The target is the transcriptional regulator MraZ from Litoribacter: MANFLSTFECKLDAKGRLVLPAKFKAALPEVQGGELILNLDKSGCVEIHVANDYQRRIGAKISNLDEFDPKAKALRRVLMARVSEVELDSAGRMLVPKNVLVHAGIDREAVLVGVGRYIEMWSPERFKESQNSLSEEEEAELIAKYLSQ

The starting antibody Fv, numbered sequentially along each chain: VH: DVQLQESGPSLVKPSQTLSLTCSVTGDSVAFGQWSWIRKFPGNRLEYMGYVFGEELTIYNPSLKSRISITRDTSKNQYYLDLNSVTTEDTATYYCANLFGFYWGQGTLVTVSA VL: DIVLTQSPATLSVTPGNSVSLSCRASQSVNSFLHWYQQKSHESPRLLIKAASSRASGIPSRFSGSGSGTDFTLSINSVETEDFGMYFCQQQGSAPYTFGGGTKLEIK

The two are predicted to dock like this:
Amino acid sequence: MANFLSTFECKLDAKGRLVLPAKFKAALPEVQGGELILNLDKSGCVEIHVANDYQRRIGAKISNLDEFDPKAKALRRVLMARVSEVELDSAGRMLVPKNVLVHAGIDREAVLVGVGRYIEMWSPERFKESQNSLSEEEEAELIAKYLSQ
Amino acid sequence: DVQLQESGPSLVKPSQTLSLTCSVTGDSVAFGQWSWIRKFPGNRLEYMGYVFGEELTIYNPSLKSRISITRDTSKNQYYLDLNSVTTEDTATYYCANLFGFYWGQGTLVTVSA
Amino acid sequence: DIVLTQSPATLSVTPGNSVSLSCRASQSVNSFLHWYQQKSHESPRLLIKAASSRASGIPSRFSGSGSGTDFTLSINSVETEDFGMYFCQQQGSAPYTFGGGTKLEIK
């Protein structure tokens, strides 16, 4: 399983392509194709997943939603509408779809954050604000709640 | 230092096309989102739209059939064309980059016979 | 389109007093909301970016709070140069939108 760590600042060219940081590319499984899934997160970032890992963990759960429950069908549609496939080219670049860049508020620069199983892609300004989302006290409380056990 | 400067006519007749130019220094219009905003009499601001890269434009739906925003990277300029204007299009027009928070000084355009 | 509703439309205040201006979004914009001040015949002046981050050169009496749909601009100890129009602007979902504005005027 891929384990993405570290934070990188990346620039996009005028066509919306970016070079995946070498450390993230090296952490990809040896599966041919370099297929990635982009998921539009409600926080205003984009999640970048290894396609096979996404299908195994998340895609299977979505496929198992009750086909006859109207709310489950609506949920499947909402979730799948946020998903795009992309491939790395031979230079390790990916073309980020324009709707994905618009969703994330990215104009020319992105911050890529390895969060273990996937990568988060943020605009620099939104990333800075996400780092301010927890007070020092709230952070300490959450650390005690989730990480001390 | 990034600077934006609007230029174009201050008076346009009804049914004509309003055409404005934004000249940019200190940054490149090839990258990022480059916007037009207008302020009506009565101090209401309206976001008109942007151009982003080579092919993406996003327009306010109320203007979609009349508006065009384009760019020229060799001159480092971007443009507003608003077709079929009426007196209701009288406003101060601003060019802006809303990610760097740079605004032009604004140019008043009056639409009258 | 995301509608931003500002209240009150007009706020009369005696200099030295504190005020709060409200901006409500029709759907979540996370923290991607900006506050501007605009005086007559001037370009909008950025006060607060991303809900709570004071822009460079803005006095500490200005502060912003909120996330999601409900946002507040607070001005502690209003000064005479603070009178004018205040707009919120969302940058979470294109096309971006402005609120209708709050006029801050001397009481």

Every structure and every effect on binding described here is computed, not measured.

The first design combines heavy-chain G100R with light-chain N30R and G92W, and it is predicted to bind better than the start. Heavy-chain Gly100 has no lasting contact, whereas Arg100 comes near the like charge of target Arg108. Light-chain Asn30 hydrogen-bonds to the backbone of target Lys42; Arg30 bonds to that of Ser43 and forms a salt bridge with target Glu129. Light-chain Gly92 only grazes the target, but Trp92 lies against target Arg126 and makes a backbone hydrogen bond to it, as light-chain Gln91 loses its own. Light-chain Ser31 and Phe32 also pick up Glu129. We cannot divide the credit here, and all three changes pass into the current lead.

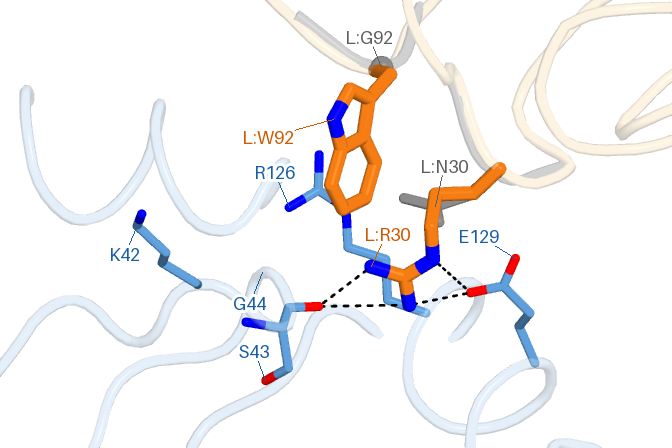
Light-chain N30R and G92W, old side chains in gray and new in orange, with target Lys42, Ser43, Gly44, Arg126 and Glu129 in blue. Only one of the repeated predictions is pictured each time, with dashes for its possible hydrogen bonds; some don't hold up in repeat predictions, and the text doesn't count them.

In the heavy chain, Q33R sharply decreases predicted affinity. Gln33 makes a backbone hydrogen bond to target Asp107, and with arginine there the complex cannot be modelled reliably. The longer side chain may be hard to accommodate in the loop as it stands, but we have no contacts to test that idea against. The lead is unchanged.

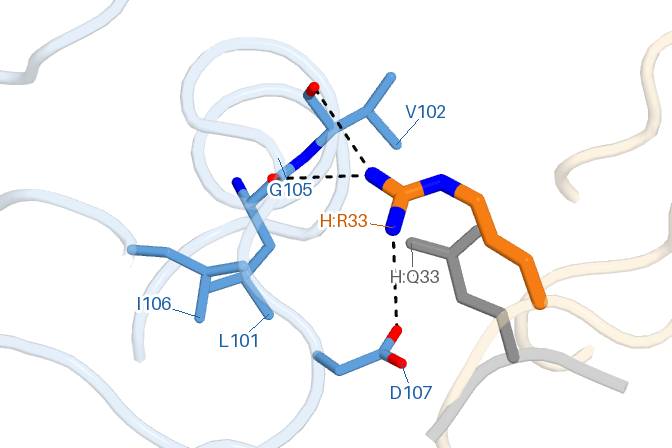
Heavy-chain Q33R beside target Leu101, Val102, Gly105, Ile106 and Asp107.

With heavy-chain F31S, computed affinity goes up. Phe31 rests against target Asp13, Ala14 and Arg108, with a backbone hydrogen bond to the last, while Ser31 merely brushes Ala14. Lost contacts do not explain a gain; perhaps removing the ring lets the loop settle more comfortably. Ser31 joins the current lead.

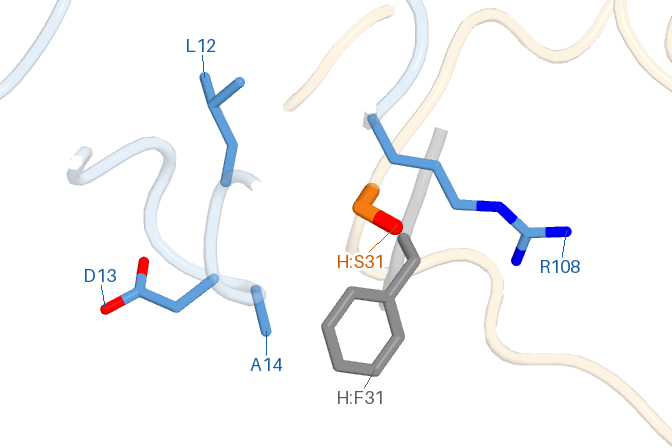
Heavy-chain F31S with target Leu12, Asp13, Ala14 and Arg108.

Given heavy-chain L56D, modelled binding stays about level. Leu56 touches Lys98 and Val102 on a target helix, and Asp56 keeps only Lys98, without forming a salt bridge. Meanwhile heavy-chain Ile58 takes up Val102, and heavy-chain Gln33 gains a backbone hydrogen bond to target Asp107, which may balance the loss. The lead keeps Leu56.

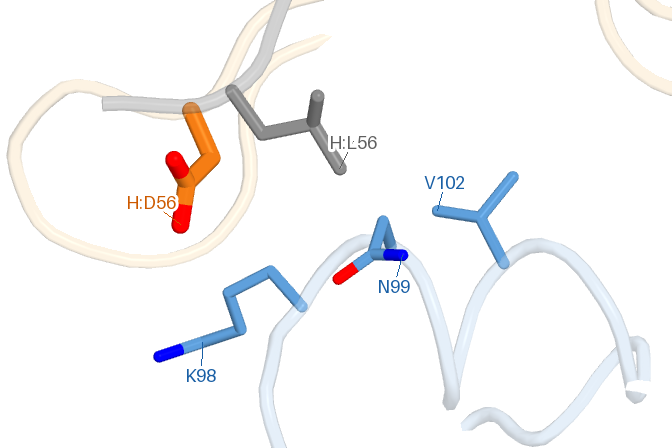
Heavy-chain L56D with target Lys98, Asn99 and Val102.

Checked in silico, light-chain F32K looks like a large downgrade. Phe32 lies across target Glu125, Arg126 and Glu129, all helical, and the lysine design has no dependable docking. The glutamates might seem to invite a positive charge, but Arg126 is there too, and a flat ring probably covers the aliphatic stems of these side chains better than a flexible lysine can. Phe32 stays.

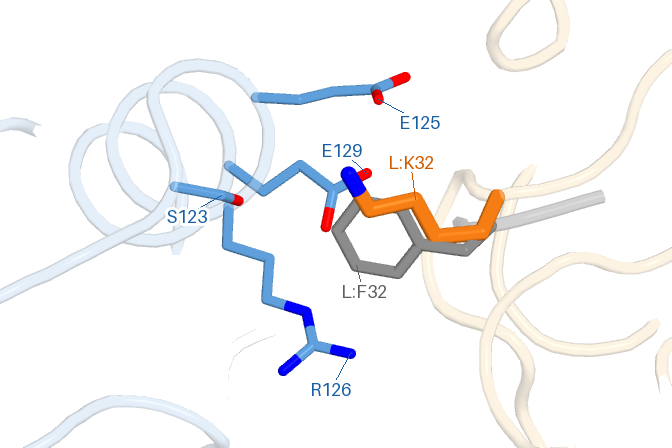
Light-chain F32K with target Ser123, Glu125, Arg126 and Glu129.

Against the current lead, the heavy-chain reversion R100G is predicted to be worse. In this background Arg100 contacts target Asp107 and Arg108 and forms a salt bridge with the aspartate. Glycine holds neither, and the binder shifts: heavy-chain Ser31 and Gln33 gain hydrogen bonds, but heavy-chain Phe52 leaves target Lys98 and Val102, and heavy-chain Phe99 leaves target Gly105. This isolates a change from the first design and suggests that its salt bridge and packing outweigh the repulsion from Arg108. Arg100 is retained.

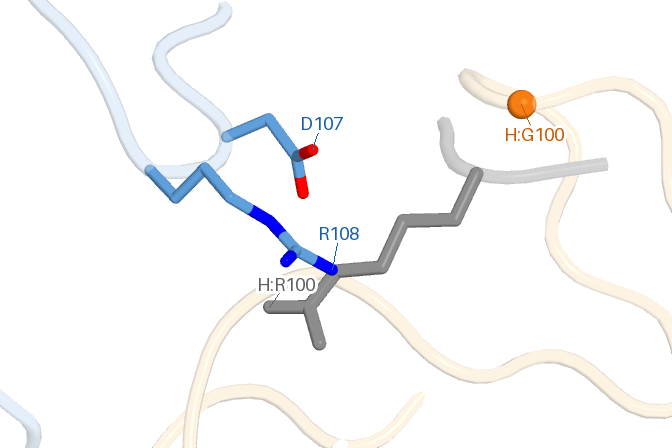
Heavy-chain R100G with target Asp107 and Arg108.

Made on the present lead, the heavy-chain Q33R change increases predicted affinity. Here Gln33 only skims target Val102 and Asp107, whereas Arg33 hydrogen-bonds to the backbone of target Ile106, and heavy-chain Ser31 settles against target Ala14. A long hydrogen-bond donor suits the exposed carbonyls of a loop. The only sequence difference from the earlier Q33R design is serine in place of heavy-chain Phe31, so the smaller neighbour presumably allows an arrangement that the ring prevents. Arg33 is carried forward.

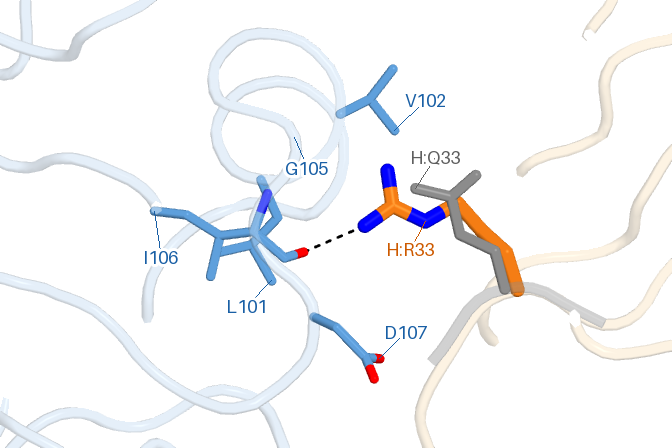
Heavy-chain Q33R with target Leu101, Val102 and Gly105 through Asp107.

Light-chain W92S sends computed affinity far down. Trp92 presses against target Arg126, which serine hardly reaches. An indole offers arginine a broad, electron-rich face, and losing that surface is the likely cost. The lead keeps its tryptophan.

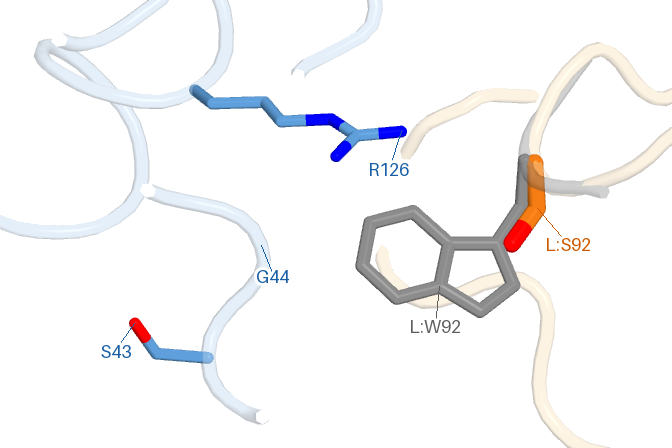
Light-chain W92S with target Ser43, Gly44 and Arg126.

Given heavy-chain Y50D and G53S together, predicted binding rises. Neither position does much directly: Tyr50 grazes target Val102 and Asp50 has no persistent contact, while position 53 trades a glancing touch on target Lys98 for one on Ala14. The binder repositions, however. Heavy-chain Arg33 now lies against target Leu101 and Asp107 and makes a backbone hydrogen bond to the latter. Heavy-chain Ser31 lets go of Ala14, and heavy-chain Phe52 of Lys98 and Val102. Better seating of Arg33 may explain the gain, though neither change can claim it alone. Both enter the current lead.

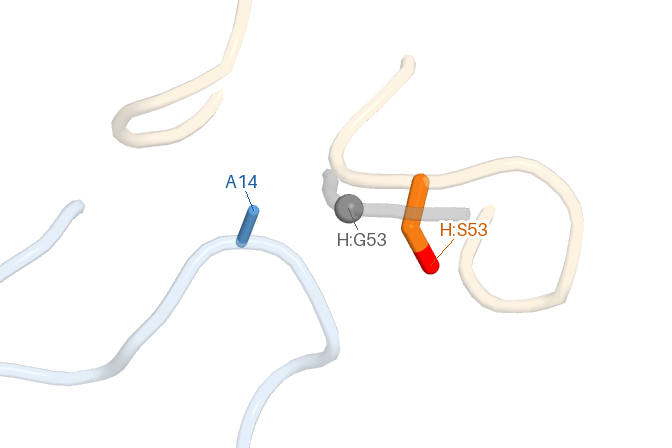
Heavy-chain G53S beside target Ala14.

In the calculation, heavy-chain R100E looks like a major step back. Arg100 pairs with target Asp107 and tolerates Arg108; Glu100 does the reverse, forming a salt bridge with Arg108 while sitting near the negative Asp107. Heavy-chain Ser31 even gains a backbone hydrogen bond to Arg108. The exchange seems even, so the contacts do not account for the size of the loss. Taken with the glycine result, it suggests that Asp107 is the more useful partner from this position. Arg100 remains.

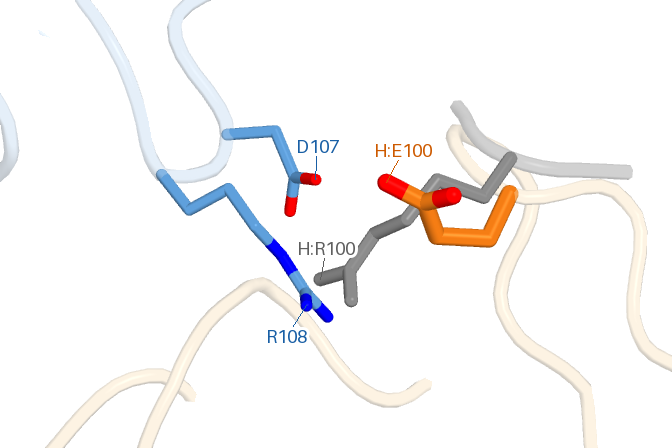
Heavy-chain R100E beside target Asp107 and Arg108.

The design with heavy-chain R33F, I58M and R100M is predicted to be far worse than the current lead. In the lead, Arg33 hydrogen-bonds to the backbones of target Leu101 and Ile106, Ile58 touches target Val102, and Arg100 pairs with target Asp107. The new design gives no trustworthy complex. Removing both arginines around Asp107 is a plausible cause, but the effects cannot be separated, and none of the changes is kept.

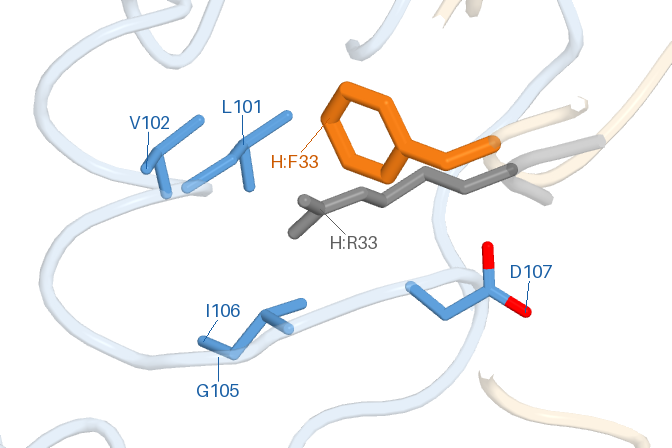
Heavy-chain R33F with target Leu101, Val102, Gly105, Ile106 and Asp107.

Pairing heavy-chain R33I with light-chain Y96F greatly decreases expected affinity. Isoleucine cannot supply the side-chain hydrogen bonds that Arg33 gives the target backbone, and the binder's placement becomes uncertain. Tyr96 has no stable target contact, so suspicion falls on position 33, although an indirect role for the tyrosine hydroxyl remains possible. The lead stands.

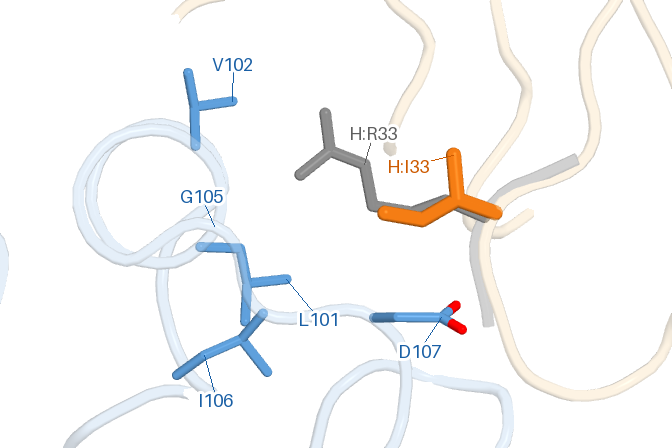
Heavy-chain R33I near target Leu101, Val102 and Gly105 through Asp107.

With heavy-chain F52L and F99Y plus light-chain F32Y, computed affinity is steeply down. Phe52 nestles against target Leu12, Gly16 and Leu101, whereas Leu52 makes only fleeting contacts. Tyr99 preserves the packing of Phe99 on target Gly105 and Asp107, and Tyr32 keeps target Arg126 and Glu129 but loses Glu125. Heavy-chain Arg33 also loses its packing with Leu101, and light-chain Ser31 its backbone hydrogen bond to Glu129. Both chains seem to loosen, so no single change takes the blame, and all are dropped.

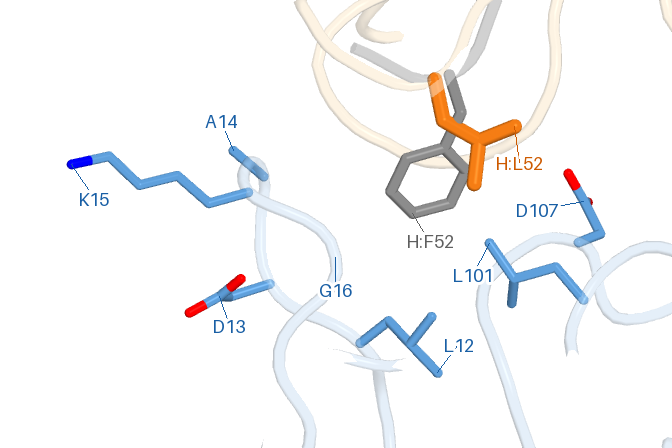
Heavy-chain F52L with target Leu12 through Gly16, Leu101 and Asp107.

Given heavy-chain G32L and L56N with light-chain Y96W, modelled binding drops heavily. In the lead, Gly32 sits just within reach of target Asp107 and Arg108, Leu56 leans on target Lys98, and Tyr96 makes no regular contact. No convincing arrangement emerges for the replacements. Since position 56 tolerates aspartate in an earlier design, added bulk at the other sites is the likelier problem, though that is an inference. The lead does not change.

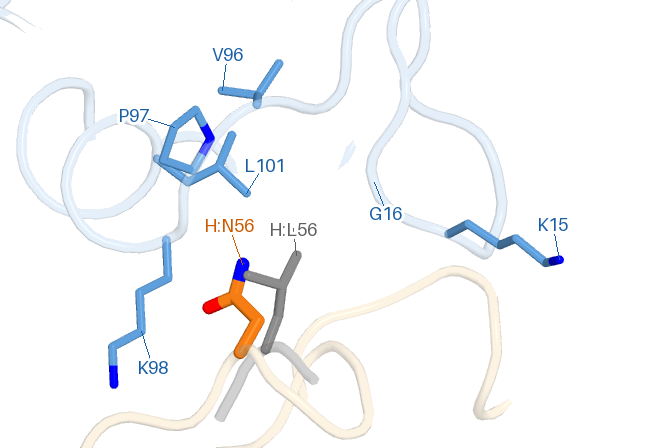
Heavy-chain L56N with target Lys15, Gly16, Val96, Pro97, Lys98 and Leu101.

Modelled together, heavy-chain F99M and light-chain Y96W look like a downgrade. Phe99 covers target Gly105 and Asp107, but Met99 holds only Asp107, and Trp96 engages the target no more than tyrosine does. Light-chain Arg30 exchanges its bond to the backbone of target Lys42 for a salt bridge with Glu129. Heavy-chain Ser53 picks up target Lys15, while heavy-chain Arg33 loses its packing with target Leu101. A ring may cover the exposed backbone at Gly105 better than methionine, but Trp96 could also contribute. Neither change is adopted.

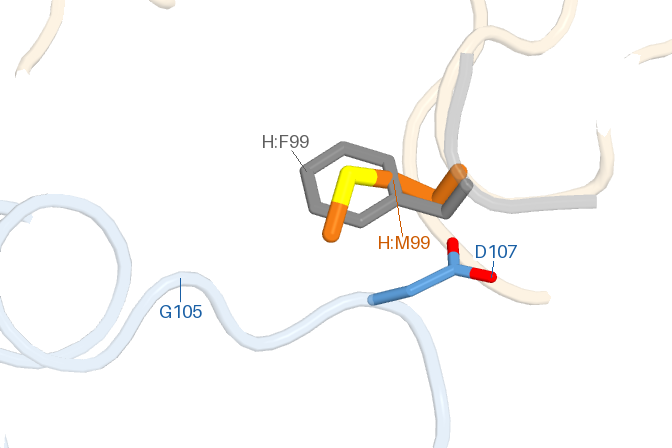
Heavy-chain F99M with target Gly105 and Asp107.

Relative to the current lead, heavy-chain G32A and R33Q with light-chain F32Y give much worse predicted binding. These changes alter Gly32 beside target Asp107 and Arg108, Arg33 on the backbones of target Leu101 and Ile106, and Phe32 on the target helix around Arg126. The resulting complex is too uncertain to read. Glutamine lacks arginine's reach and charge, which fits the earlier gain from Q33R, but the other changes may matter too. All are set aside.

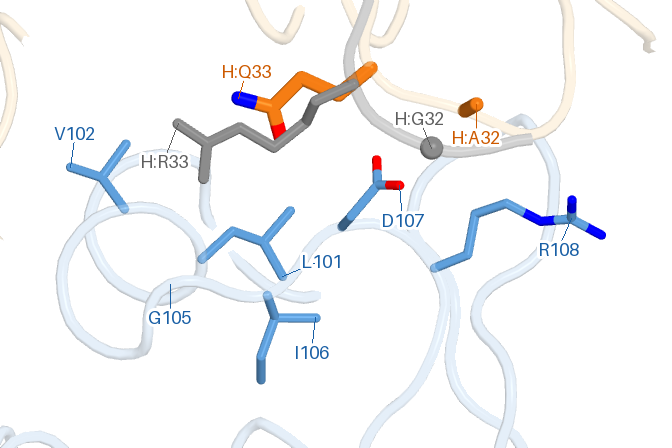
Heavy-chain R33Q and G32A with target Leu101, Val102 and Gly105 through Arg108.

The best design overall is therefore the ninth, carrying heavy-chain F31S, Q33R, Y50D, G53S and G100R with light-chain N30R and G92W. Its interface is modelled with confidence, and it is predicted to bind far better than the start.

Its sequence: VH: DVQLQESGPSLVKPSQTLSLTCSVTGDSVASGRWSWIRKFPGNRLEYMGDVFSEELTIYNPSLKSRISITRDTSKNQYYLDLNSVTTEDTATYYCANLFRFYWGQGTLVTVSA VL: DIVLTQSPATLSVTPGNSVSLSCRASQSVRSFLHWYQQKSHESPRLLIKAASSRASGIPSRFSGSGSGTDFTLSINSVETEDFGMYFCQQQWSAPYTFGGGTKLEIK

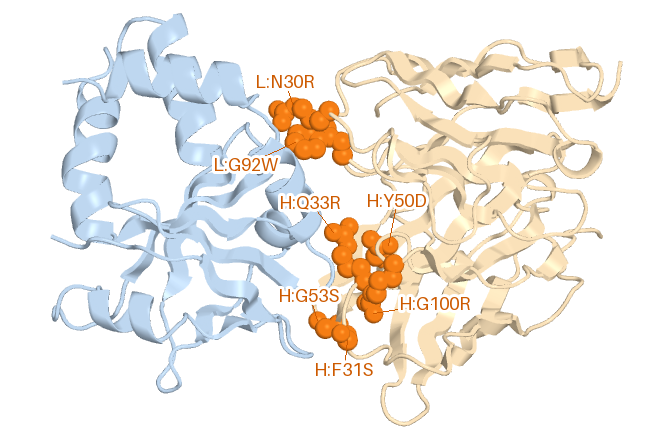
The whole final complex, with the target in pale blue, the binder in pale orange and the side chains that differ from the start as orange spheres.

Against MraZ, the predictions favor a heavy chain that grips the target loop from Gly105 to Arg108. Heavy-chain Arg33 donates hydrogen bonds to the target backbone, Arg100 pairs with target Asp107, Asp27 pairs with target Arg108, and Phe99 covers target Gly105. Arg33 helps with a small serine at heavy-chain position 31 and hurts with phenylalanine there. Nearby, heavy-chain Phe52 supplies a ring for target Leu12, Gly16 and Leu101, while heavy-chain position 56 appears more forgiving. Heavy-chain Asp50 and Ser53 are favored as a pair, probably indirectly.

On the light chain, the predictions favor aromatic Phe32 and Trp92 around target Arg126, with Arg30 and Ser31 providing hydrogen bonds alongside, though their separate worth is untested. The things to avoid are lysine or serine in place of those respective rings, glycine or a reversed charge at heavy-chain position 100, and, on the weaker evidence of combined changes, replacing heavy-chain Arg33, Phe52 or Phe99, enlarging heavy-chain Gly32, or altering light-chain Tyr96.